The starting design was a 112-residue nanobody (VHH) modelled against the lasso peptide biosynthesis B2 protein of a Xanthomonadales bacterium. Residues are numbered sequentially along each chain, without an antibody numbering scheme.

Target sequence: MNWHEKLLALLLLPKARNHIVLINKELESKPYDELLNNTYNHPIKKQSLESIVKAYFWASRLLEKGSCLPRSIALFQHLRAVGYEVEHKFGVNKNDSKLAAHAWVEYNGNPLNESADLRKKFTVMD

Starting binder sequence: EVQLVESGGGLVQAGGSLRLSCVASGITHGLLLMAWYRQPPGNERDWVATIARERLFYADSVKGRFTVSRDNAKNTLYLQMNSLEPEDTATYYCWDFFKDIWGQGTLVTVSS

Here is the predicted structure of the unmutated complex.
Amino acid sequence: MNWHEKLLALLLLPKARNHIVLINKELESKPYDELLNNTYNHPIKKQSLESIVKAYFWASRLLEKGSCLPRSIALFQHLRAVGYEVEHKFGVNKNDSKLAAHAWVEYNGNPLNESADLRKKFTVMD
Amino acid sequence: EVQLVESGGGLVQAGGSLRLSCVASGITHGLLLMAWYRQPPGNERDWVATIARERLFYADSVKGRFTVSRDNAKNTLYLQMNSLEPEDTATYYCWDFFKDIWGQGTLVTVSS
């Protein structure tokens, strides 16, 4: 990631944080499928995929309640709003893992900023 | 505030049955992904079963004996436990993926 993309990610950080907090609150009253269909009102900017992803993962790490679901929904909404064709996924652990479920975003079939063995560990739910 | 409250635990003889309930108070539209975990005395919390949309997943140790179900009208997740064994003795917790919250637990003791 070049320095321009790092700087853009840093500038996006407060907005990404506030977006994750908003999604966390909306999850209290709205169903998951509704949130995936909602339009994110964000002024469209020339923003790199990598900058946006970095901003949301950084913001999530700074939050006490920055779990994978509100992070991934917020990230999905932002990426879609700026024109990336992304998919939101969640999956259930197939076996004896201590983590029963996980949520993430895919671009061109590739999980964004996730471990390489993600698809081995989780059965993707539709 | 959203809370999960388990109930239905108790003392039961081996071979017996119990039904645990987990009431999700507050606002949860669609109990899309919820799980049961258990923590045996002196051990780590282990996964037991998951309901995700219309699919059910079970740990190998409970397949055929335990059944997860939900009642969305009552915001309640159930765990029907049949053919209980002493190894099933644990505190049972429910967990909601979408809120990332845990219940307080309900103790199940299975005696010989």
């Amino acid at each position: 990631m070049n320095w321009h993309e790092k700087l853009l990610a840093l500038l996006l950080l407060p907005k990404a944080r506030n977006h994750i907090v908003l999604i966390n609150k909306e999850l209290e009253s709205k169903p998951y499928d509704e949130l995936l269909n909602n339009t994110y009102n964000h002024p469209i900017k020339k923003q790199s995929l990598e900058s946006i992803v970095k901003a949301y993962f950084w913001a999530s790490r700074l939050l006490e309640k920055g779990s994978c679901l509100p992070r991934s929904i917020a990230l999905f909404q932002h990426l879609r709003a700026v024109g990336y064709e992304v998919e939101h996924k969640f999956g259930v652990n197939k076996n004896d893992s201590k983590l029963a479920a996980h949520a993430w975003v895919e671009y061109n079939g590739n999980p964004l900023n996730e471990s390489a063995d993600l698809r081995k560990k989780f059965t993707v739910m539709d | 505030e959203v809370q999960l409250v388990e109930s239905g635990g108790g003392l039961v003889q081996a071979g017996g049955s119990l039904r645990l309930s987990c009431v999700a108070s507050g606002i949860t539209h669609g109990l899309l992904l919820m799980a049961w975990y258990r923590q045996p005395p002196g051990n780590e919390r282990d996964w037991v079963a998951t309901i995700a949309r219309e699919r059910l997943f079970y740990a190998d140790s409970v397949k055929g004996r335990f059944t997860v179900s939900r009642d969305n009208a009552k915001n309640t997740l159930y765990l029907q436990m049949n053919s209980l064994e002493p190894e099933d003795t644990a505190t049972y917790y429910c967990w909601d993926f979408f809120k990332d919250i845990w219940g307080q637990g309900t103790l199940v003791t299975v005696s010989s």

The binder's L33 in CDR1 and F97 in CDR3 lay on a hydrophobic patch around the target's strand residues F90 and A101, with F97 also reaching the helical C68 and L69. From CDR2, T50 and F57 touched the target's V92, while A52 and R55 rested on its M125. The framework residues Y37, E44 and W47 met the target loop around K98 and A100, and H29 and K99 lay along the target stretch from E28 to P31. All structures and binding outcomes described here came from a prediction model, and none was measured.

Carrying L33->N, the binder was predicted to be far weaker than the starting design. The leucine had packed against the target's F90, V92 and A101, whereas the mutant could not be placed on the target with confidence. Asparagine is similar in size, but its amide needs hydrogen-bond partners that these nonpolar side chains probably could not supply.

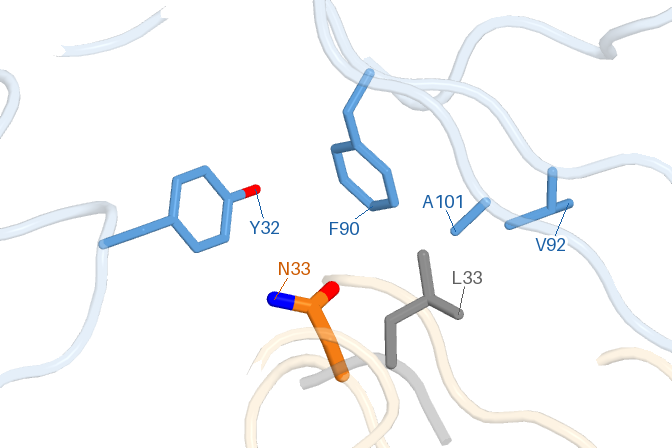
The L33->N swap near target Y32, F90, V92 and A101, with the old side chain in gray, the new one in orange and target residues in blue. The close-ups each come from a single predicted structure, whose polar contacts are dashed; a bond that most other predictions lack is treated as absent in the text.

With L32->N, the binder was expected to bind about as tightly as before. Neither leucine nor asparagine made a lasting contact with the target from this CDR1 position, which may explain the indifference. The starting design remained the best design so far.

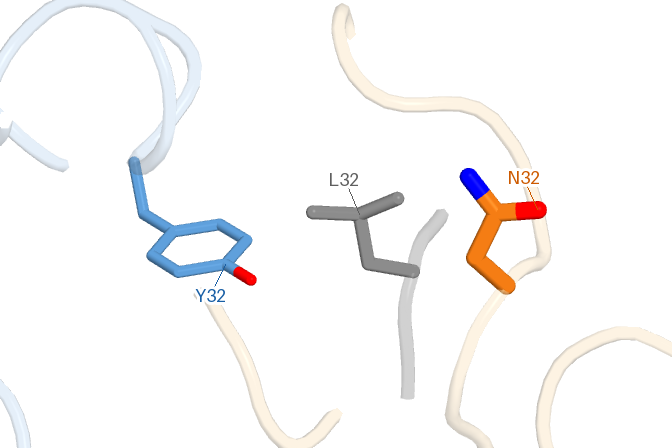
The L32->N swap near target Y32.

The F97->M swap amounted to a large downgrade in predicted binding. The phenylalanine had packed against the target's C68, L69, F90 and A101 to A103, and with methionine no reliable pose emerged. Hydrophobicity alone was apparently insufficient, as a flexible chain cannot reproduce the broad, rigid face of a ring.

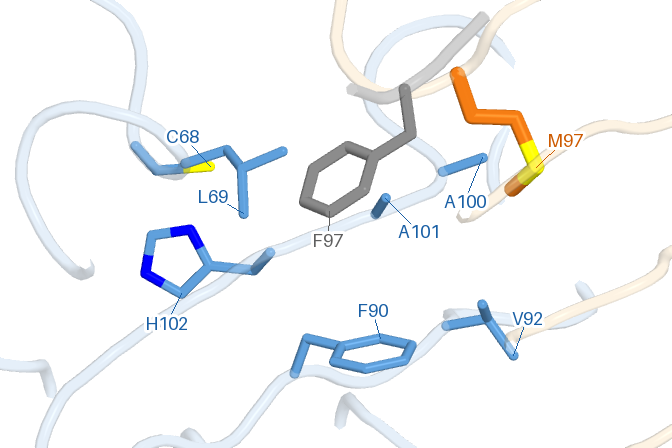
The F97->M swap among target C68, L69, F90, A101 and H102.

The mutant bearing F97->Y underperformed the best design so far in computed binding. The pose shifted, and the tyrosine left the target's C68, L69 and F90, packing instead on L99 and A101 and hydrogen bonding to the A101 backbone. The binder's Y37 also lost its bonds to the target backbone. The added hydroxyl may have been hard to bury where the phenylalanine had sat.

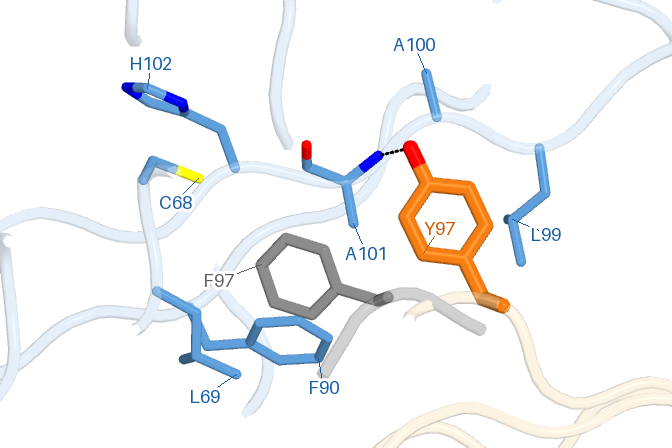
The F97->Y swap among target C68, L69, F90, L99 and A101.

Once F97->W was made, the starting design was outperformed in predicted binding. Tryptophan kept the contacts with the target's L69, F90 and A101 to A103, though not C68. The binder's W47 and T50 gained the target's L99, while Y37 lost its backbone bonds. The larger ring system probably covered the patch more fully, without tyrosine's projecting hydroxyl. This mutant became the best design so far.

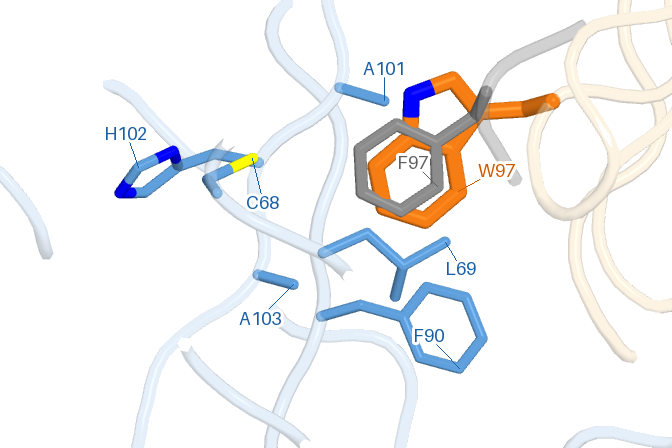
The F97->W swap among target C68, L69, F90 and A101 to A103.

Carrying R53->P, the binder was predicted to be much weaker than the best design so far. In the W97 design, this CDR2 arginine had packed on the target's F90 and M125 and hydrogen bonded to the M125 backbone. The mutant had no dependable pose. Proline lacks both the reach and the hydrogen-bond donors, and may also have distorted the loop.

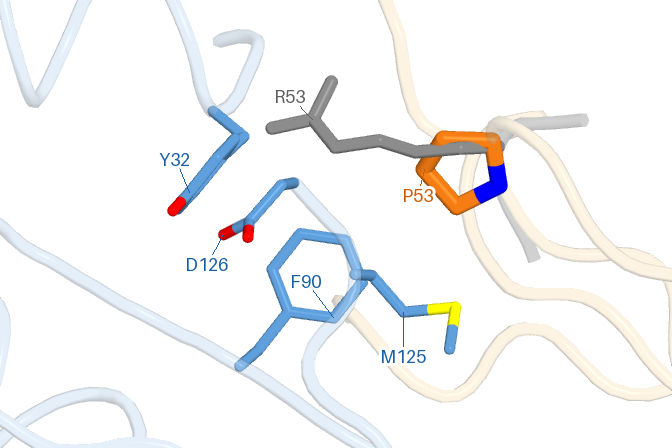
The R53->P swap, laid onto the earlier design's pose, near target Y32, F90, M125 and D126.

With A52->N, the binder was expected to bind far less tightly. The alanine had sat against the target's M125, and the model could not settle on a placement for the mutant. A larger, polar side chain plausibly crowded a spot suited to a methyl group.

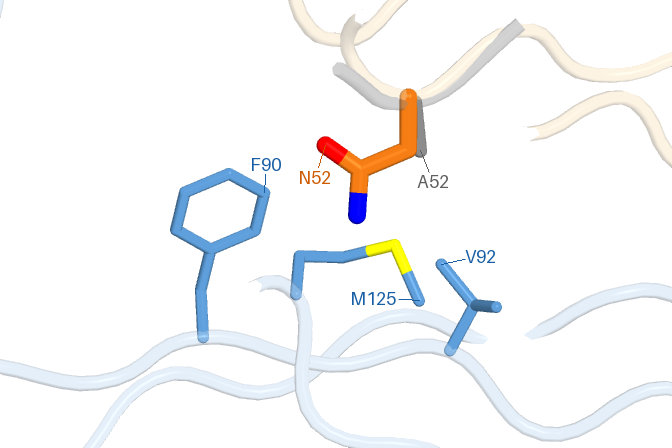
The A52->N swap, laid onto the earlier design's pose, near target F90, V92 and M125.

The L32->F swap proved a steep downgrade in modelled binding. The leucine by now touched the target's Y32, and phenylalanine added F90, but the pose moved. The binder's L33 lost the target's V92, and W47 lost K98 and L99, despite new backbone bonds from the binder's T28. Since asparagine had been tolerated here in the starting design, the likelier problem was bulk that displaced the rest of the interface.

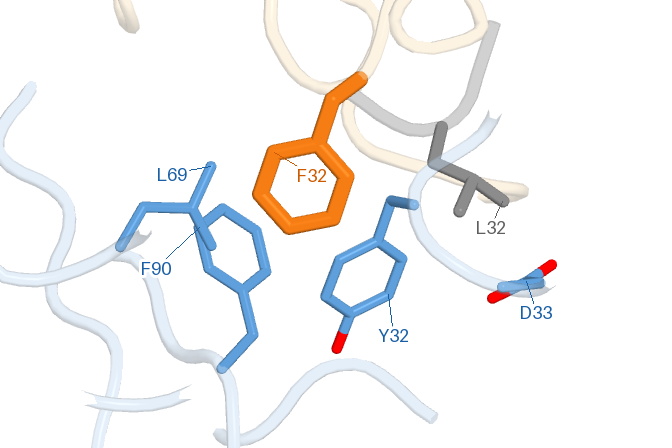
The L32->F swap near target Y32, D33, L69 and F90.

The mutant bearing R55->K roughly matched the best design so far in predicted binding. Both side chains packed on the target's T123 and M125, suggesting that either long, basic residue could serve at this CDR2 position. Arginine was retained.

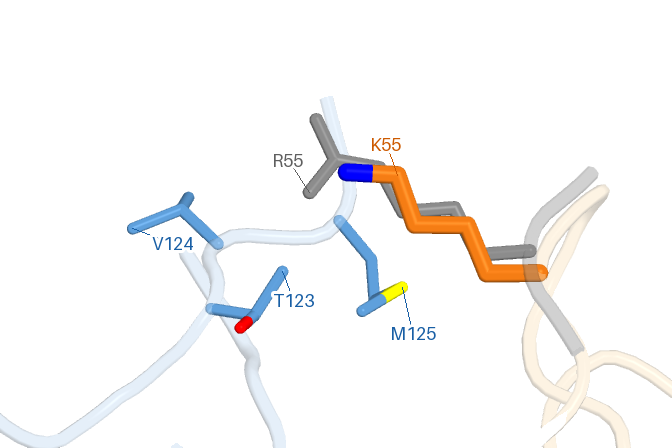
The R55->K swap beside target T123, V124 and M125.

When R53->L was introduced, the best design so far remained by far the better predicted binder. Leucine kept the packing on the target's F90 and M125 and added Y32, but could not hydrogen bond to the M125 backbone. The binder's W47 and F57 also lost the target's L99. Extra nonpolar contact seemed a poor substitute for the arginine's polar tip.

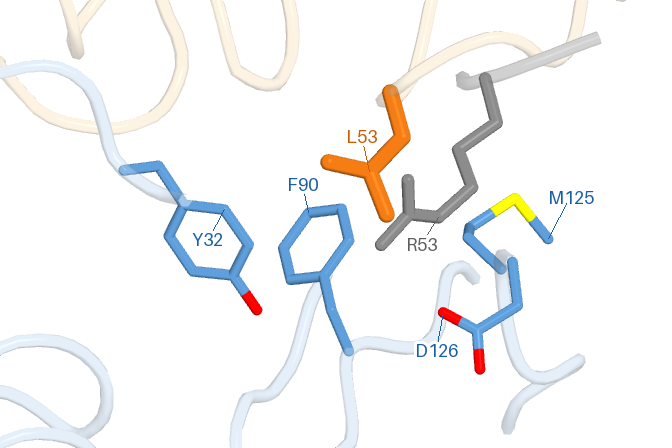
The R53->L swap near target Y32, F90, M125 and D126.

Carrying K99->Y, the binder was computed to be much weaker than the best design so far. The CDR3 lysine had hydrogen bonded to the backbone of the target's L27 and K30, whereas tyrosine merely packed on E28. Exposed carbonyls near the end of a helix, with an acidic residue alongside, probably suited a flexible, positively charged side chain better than a ring.

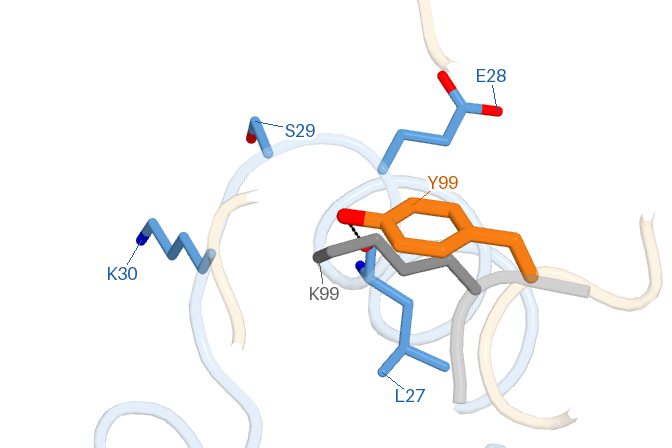
The K99->Y swap beside target L27, E28, S29 and K30.

With F57->I, the binder was expected to bind less tightly. The CDR2 phenylalanine had spanned the target's V92, L99 and M125. Isoleucine kept M125 and touched K94 but lost V92 and L99, while the binder's W47 came away from target residues S97 to L99. The shorter, branched side chain may have left this part of the surface poorly covered.

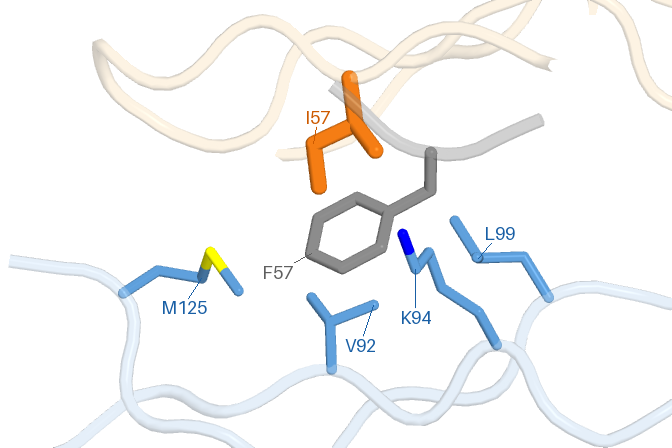
The F57->I swap among target V92, K94, L99 and M125.

The R53->M swap was a severe downgrade in predicted binding. Methionine preserved the packing on the target's F90 and M125, yet the backbone hydrogen bond disappeared and the pose shifted, taking the binder's W47 off the target loop at S97 to L99. Together with proline and leucine, it suggested that the position depended on arginine's hydrogen bonding or charge, which these mutants could not separate.

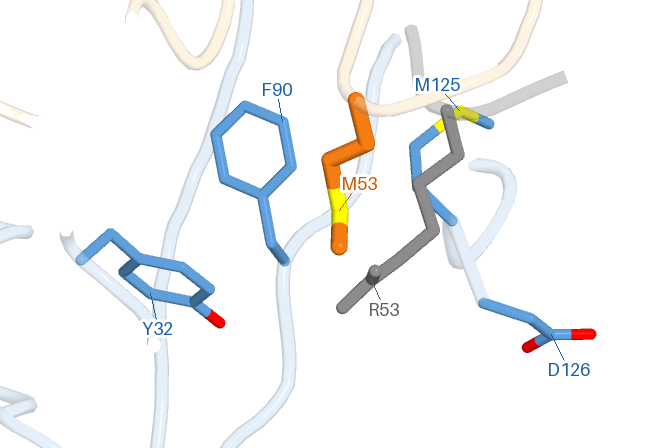
The R53->M swap near target Y32, F90, M125 and D126.

The mutant bearing T50->F outperformed the best design so far in modelled binding. The CDR2 threonine had touched only the target's L99, whereas phenylalanine also reached V92 and K94. The binder's F57 gave up V92 and L99, and L32 gained the target's L69 and F90. The new ring probably filled space between the target's strand and loop that threonine had left open. This F97->W/T50->F mutant became the best design so far.

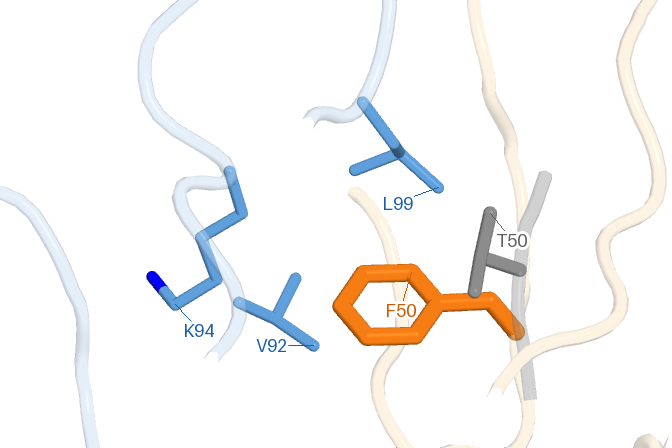
The T50->F swap among target V92, K94 and L99.

Once L33->V was made, the best design so far stayed the stronger predicted binder. Leucine had packed on the target's F90, V92 and L99, but valine, one carbon shorter, reached only F90. Taken with the asparagine mutant, this implied that the position needed both nonpolar character and sufficient length.

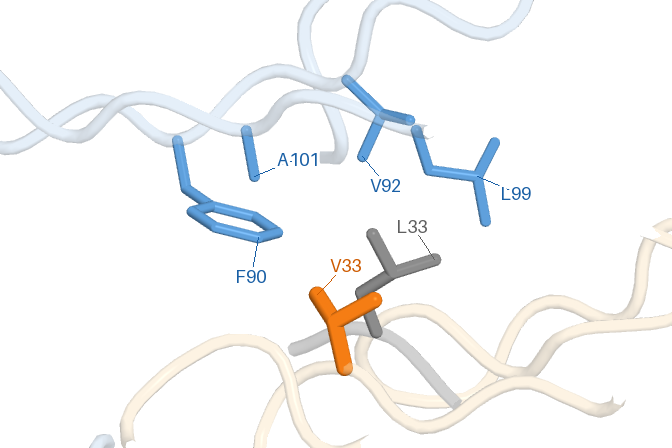
The L33->V swap near target F90, V92, L99 and A101.

Carrying F98->E, the binder was predicted to be far weaker than the best design so far. The CDR3 phenylalanine had lain on the target's L27 and L69, and no trustworthy pose was found with glutamate. Pressing a carboxylate against leucines would be costly, and the target's nearby E28 may have added repulsion.

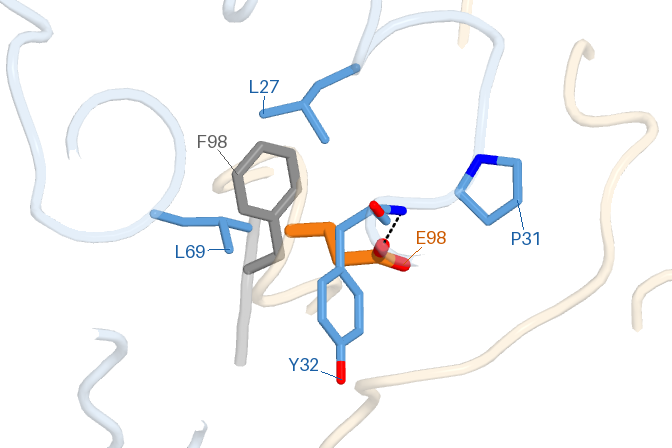
The F98->E swap near target L27, P31, Y32 and L69.

With F50->S, the binder was expected to bind less tightly. Serine kept the target's L99 but lost V92 and K94. The binder's F57 returned to V92 and L99, and L32 withdrew from the target's L69 and F90, much as in the threonine design. This near reversal supported the inference that a large hydrophobic residue served position 50 better than a small polar one.

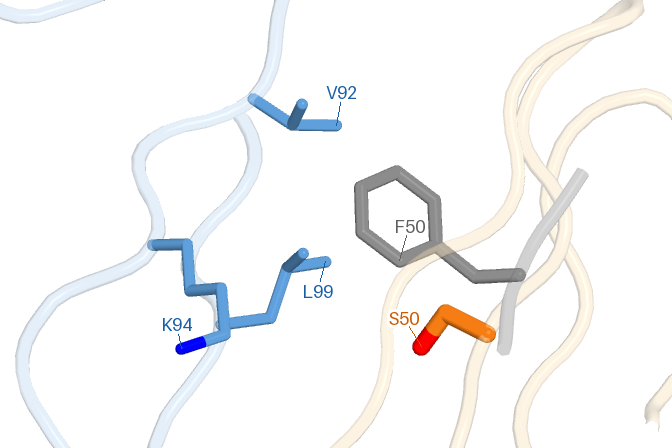
The F50->S swap among target V92, K94 and L99.

The W95->E swap was a major downgrade in computed binding. The tryptophan, at the base of CDR3, had packed on the target's L99, and the mutant yielded no convincing placement. A charged group was probably ill suited to that leucine, even with the target's K98 close by.

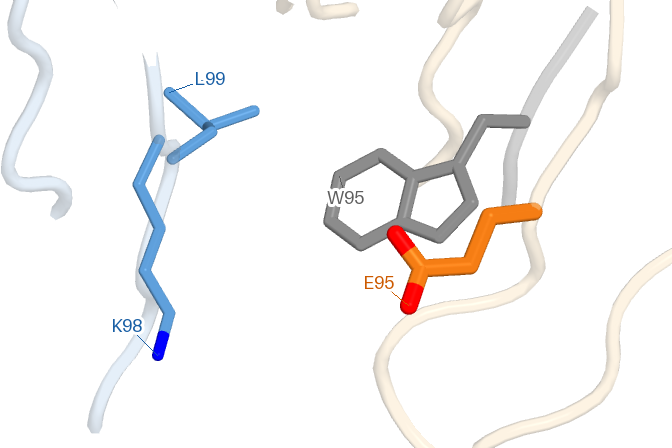
The W95->E swap beside target K98 and L99.

The mutant bearing W95->A fell far short of the best design so far in predicted binding. It too lacked a reliable pose, so the charge of glutamate could not be the whole explanation at this position. The tryptophan's modest contact with the target's L99 hardly accounted for so large an effect, and its bulk may also have supported the binder's own CDR3.

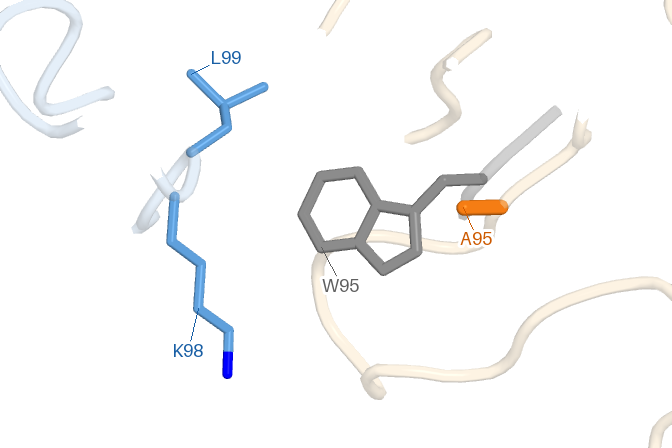
The W95->A swap beside target K98 and L99.

The best design overall carried F97->W/T50->F. It was predicted to bind far better than the starting design, and its interface was modelled with confidence.

Final binder sequence: EVQLVESGGGLVQAGGSLRLSCVASGITHGLLLMAWYRQPPGNERDWVAFIARERLFYADSVKGRFTVSRDNAKNTLYLQMNSLEPEDTATYYCWDWFKDIWGQGTLVTVSS

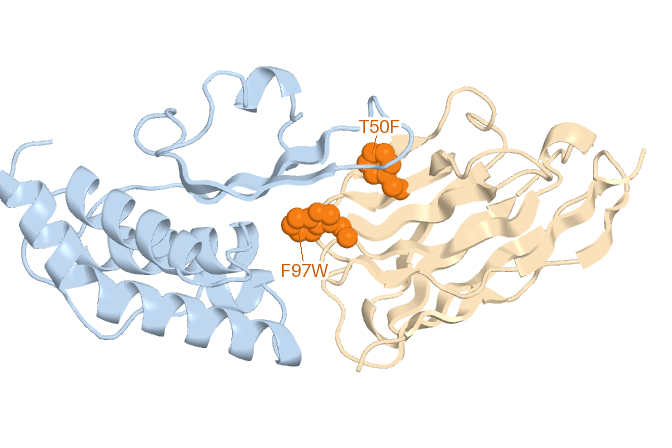
The whole final complex, with the target in pale blue, the binder in pale orange and the side chains that differ from the start as orange spheres.

Taken together, the predictions favored a binder that covered the target's hydrophobic surface with large, well-fitted side chains. Binder position 97, over the target's L69, F90 and A101, did best with tryptophan, followed by phenylalanine, and poorly with tyrosine or methionine. The target's V92 and L99 favored phenylalanine at binder position 50 and leucine at 33. The binder's W95 against L99, F98 against L27 and L69, and F57 near M125 were each preferred to the smaller or charged replacements tried.

At the edges of this surface, the predictions favored long, basic side chains able to donate hydrogen bonds. These were the binder's R53, near the target's Y32 and M125, and its K99, which finally formed a salt bridge with the target's E28. Binder position 55 accepted arginine or lysine. The changes to avoid, by these predictions, were polar or charged groups on the hydrophobic patch, loss of the basic residues at binder positions 53 and 99, and added bulk where room seemed limited, as with phenylalanine at 32 or asparagine at 52.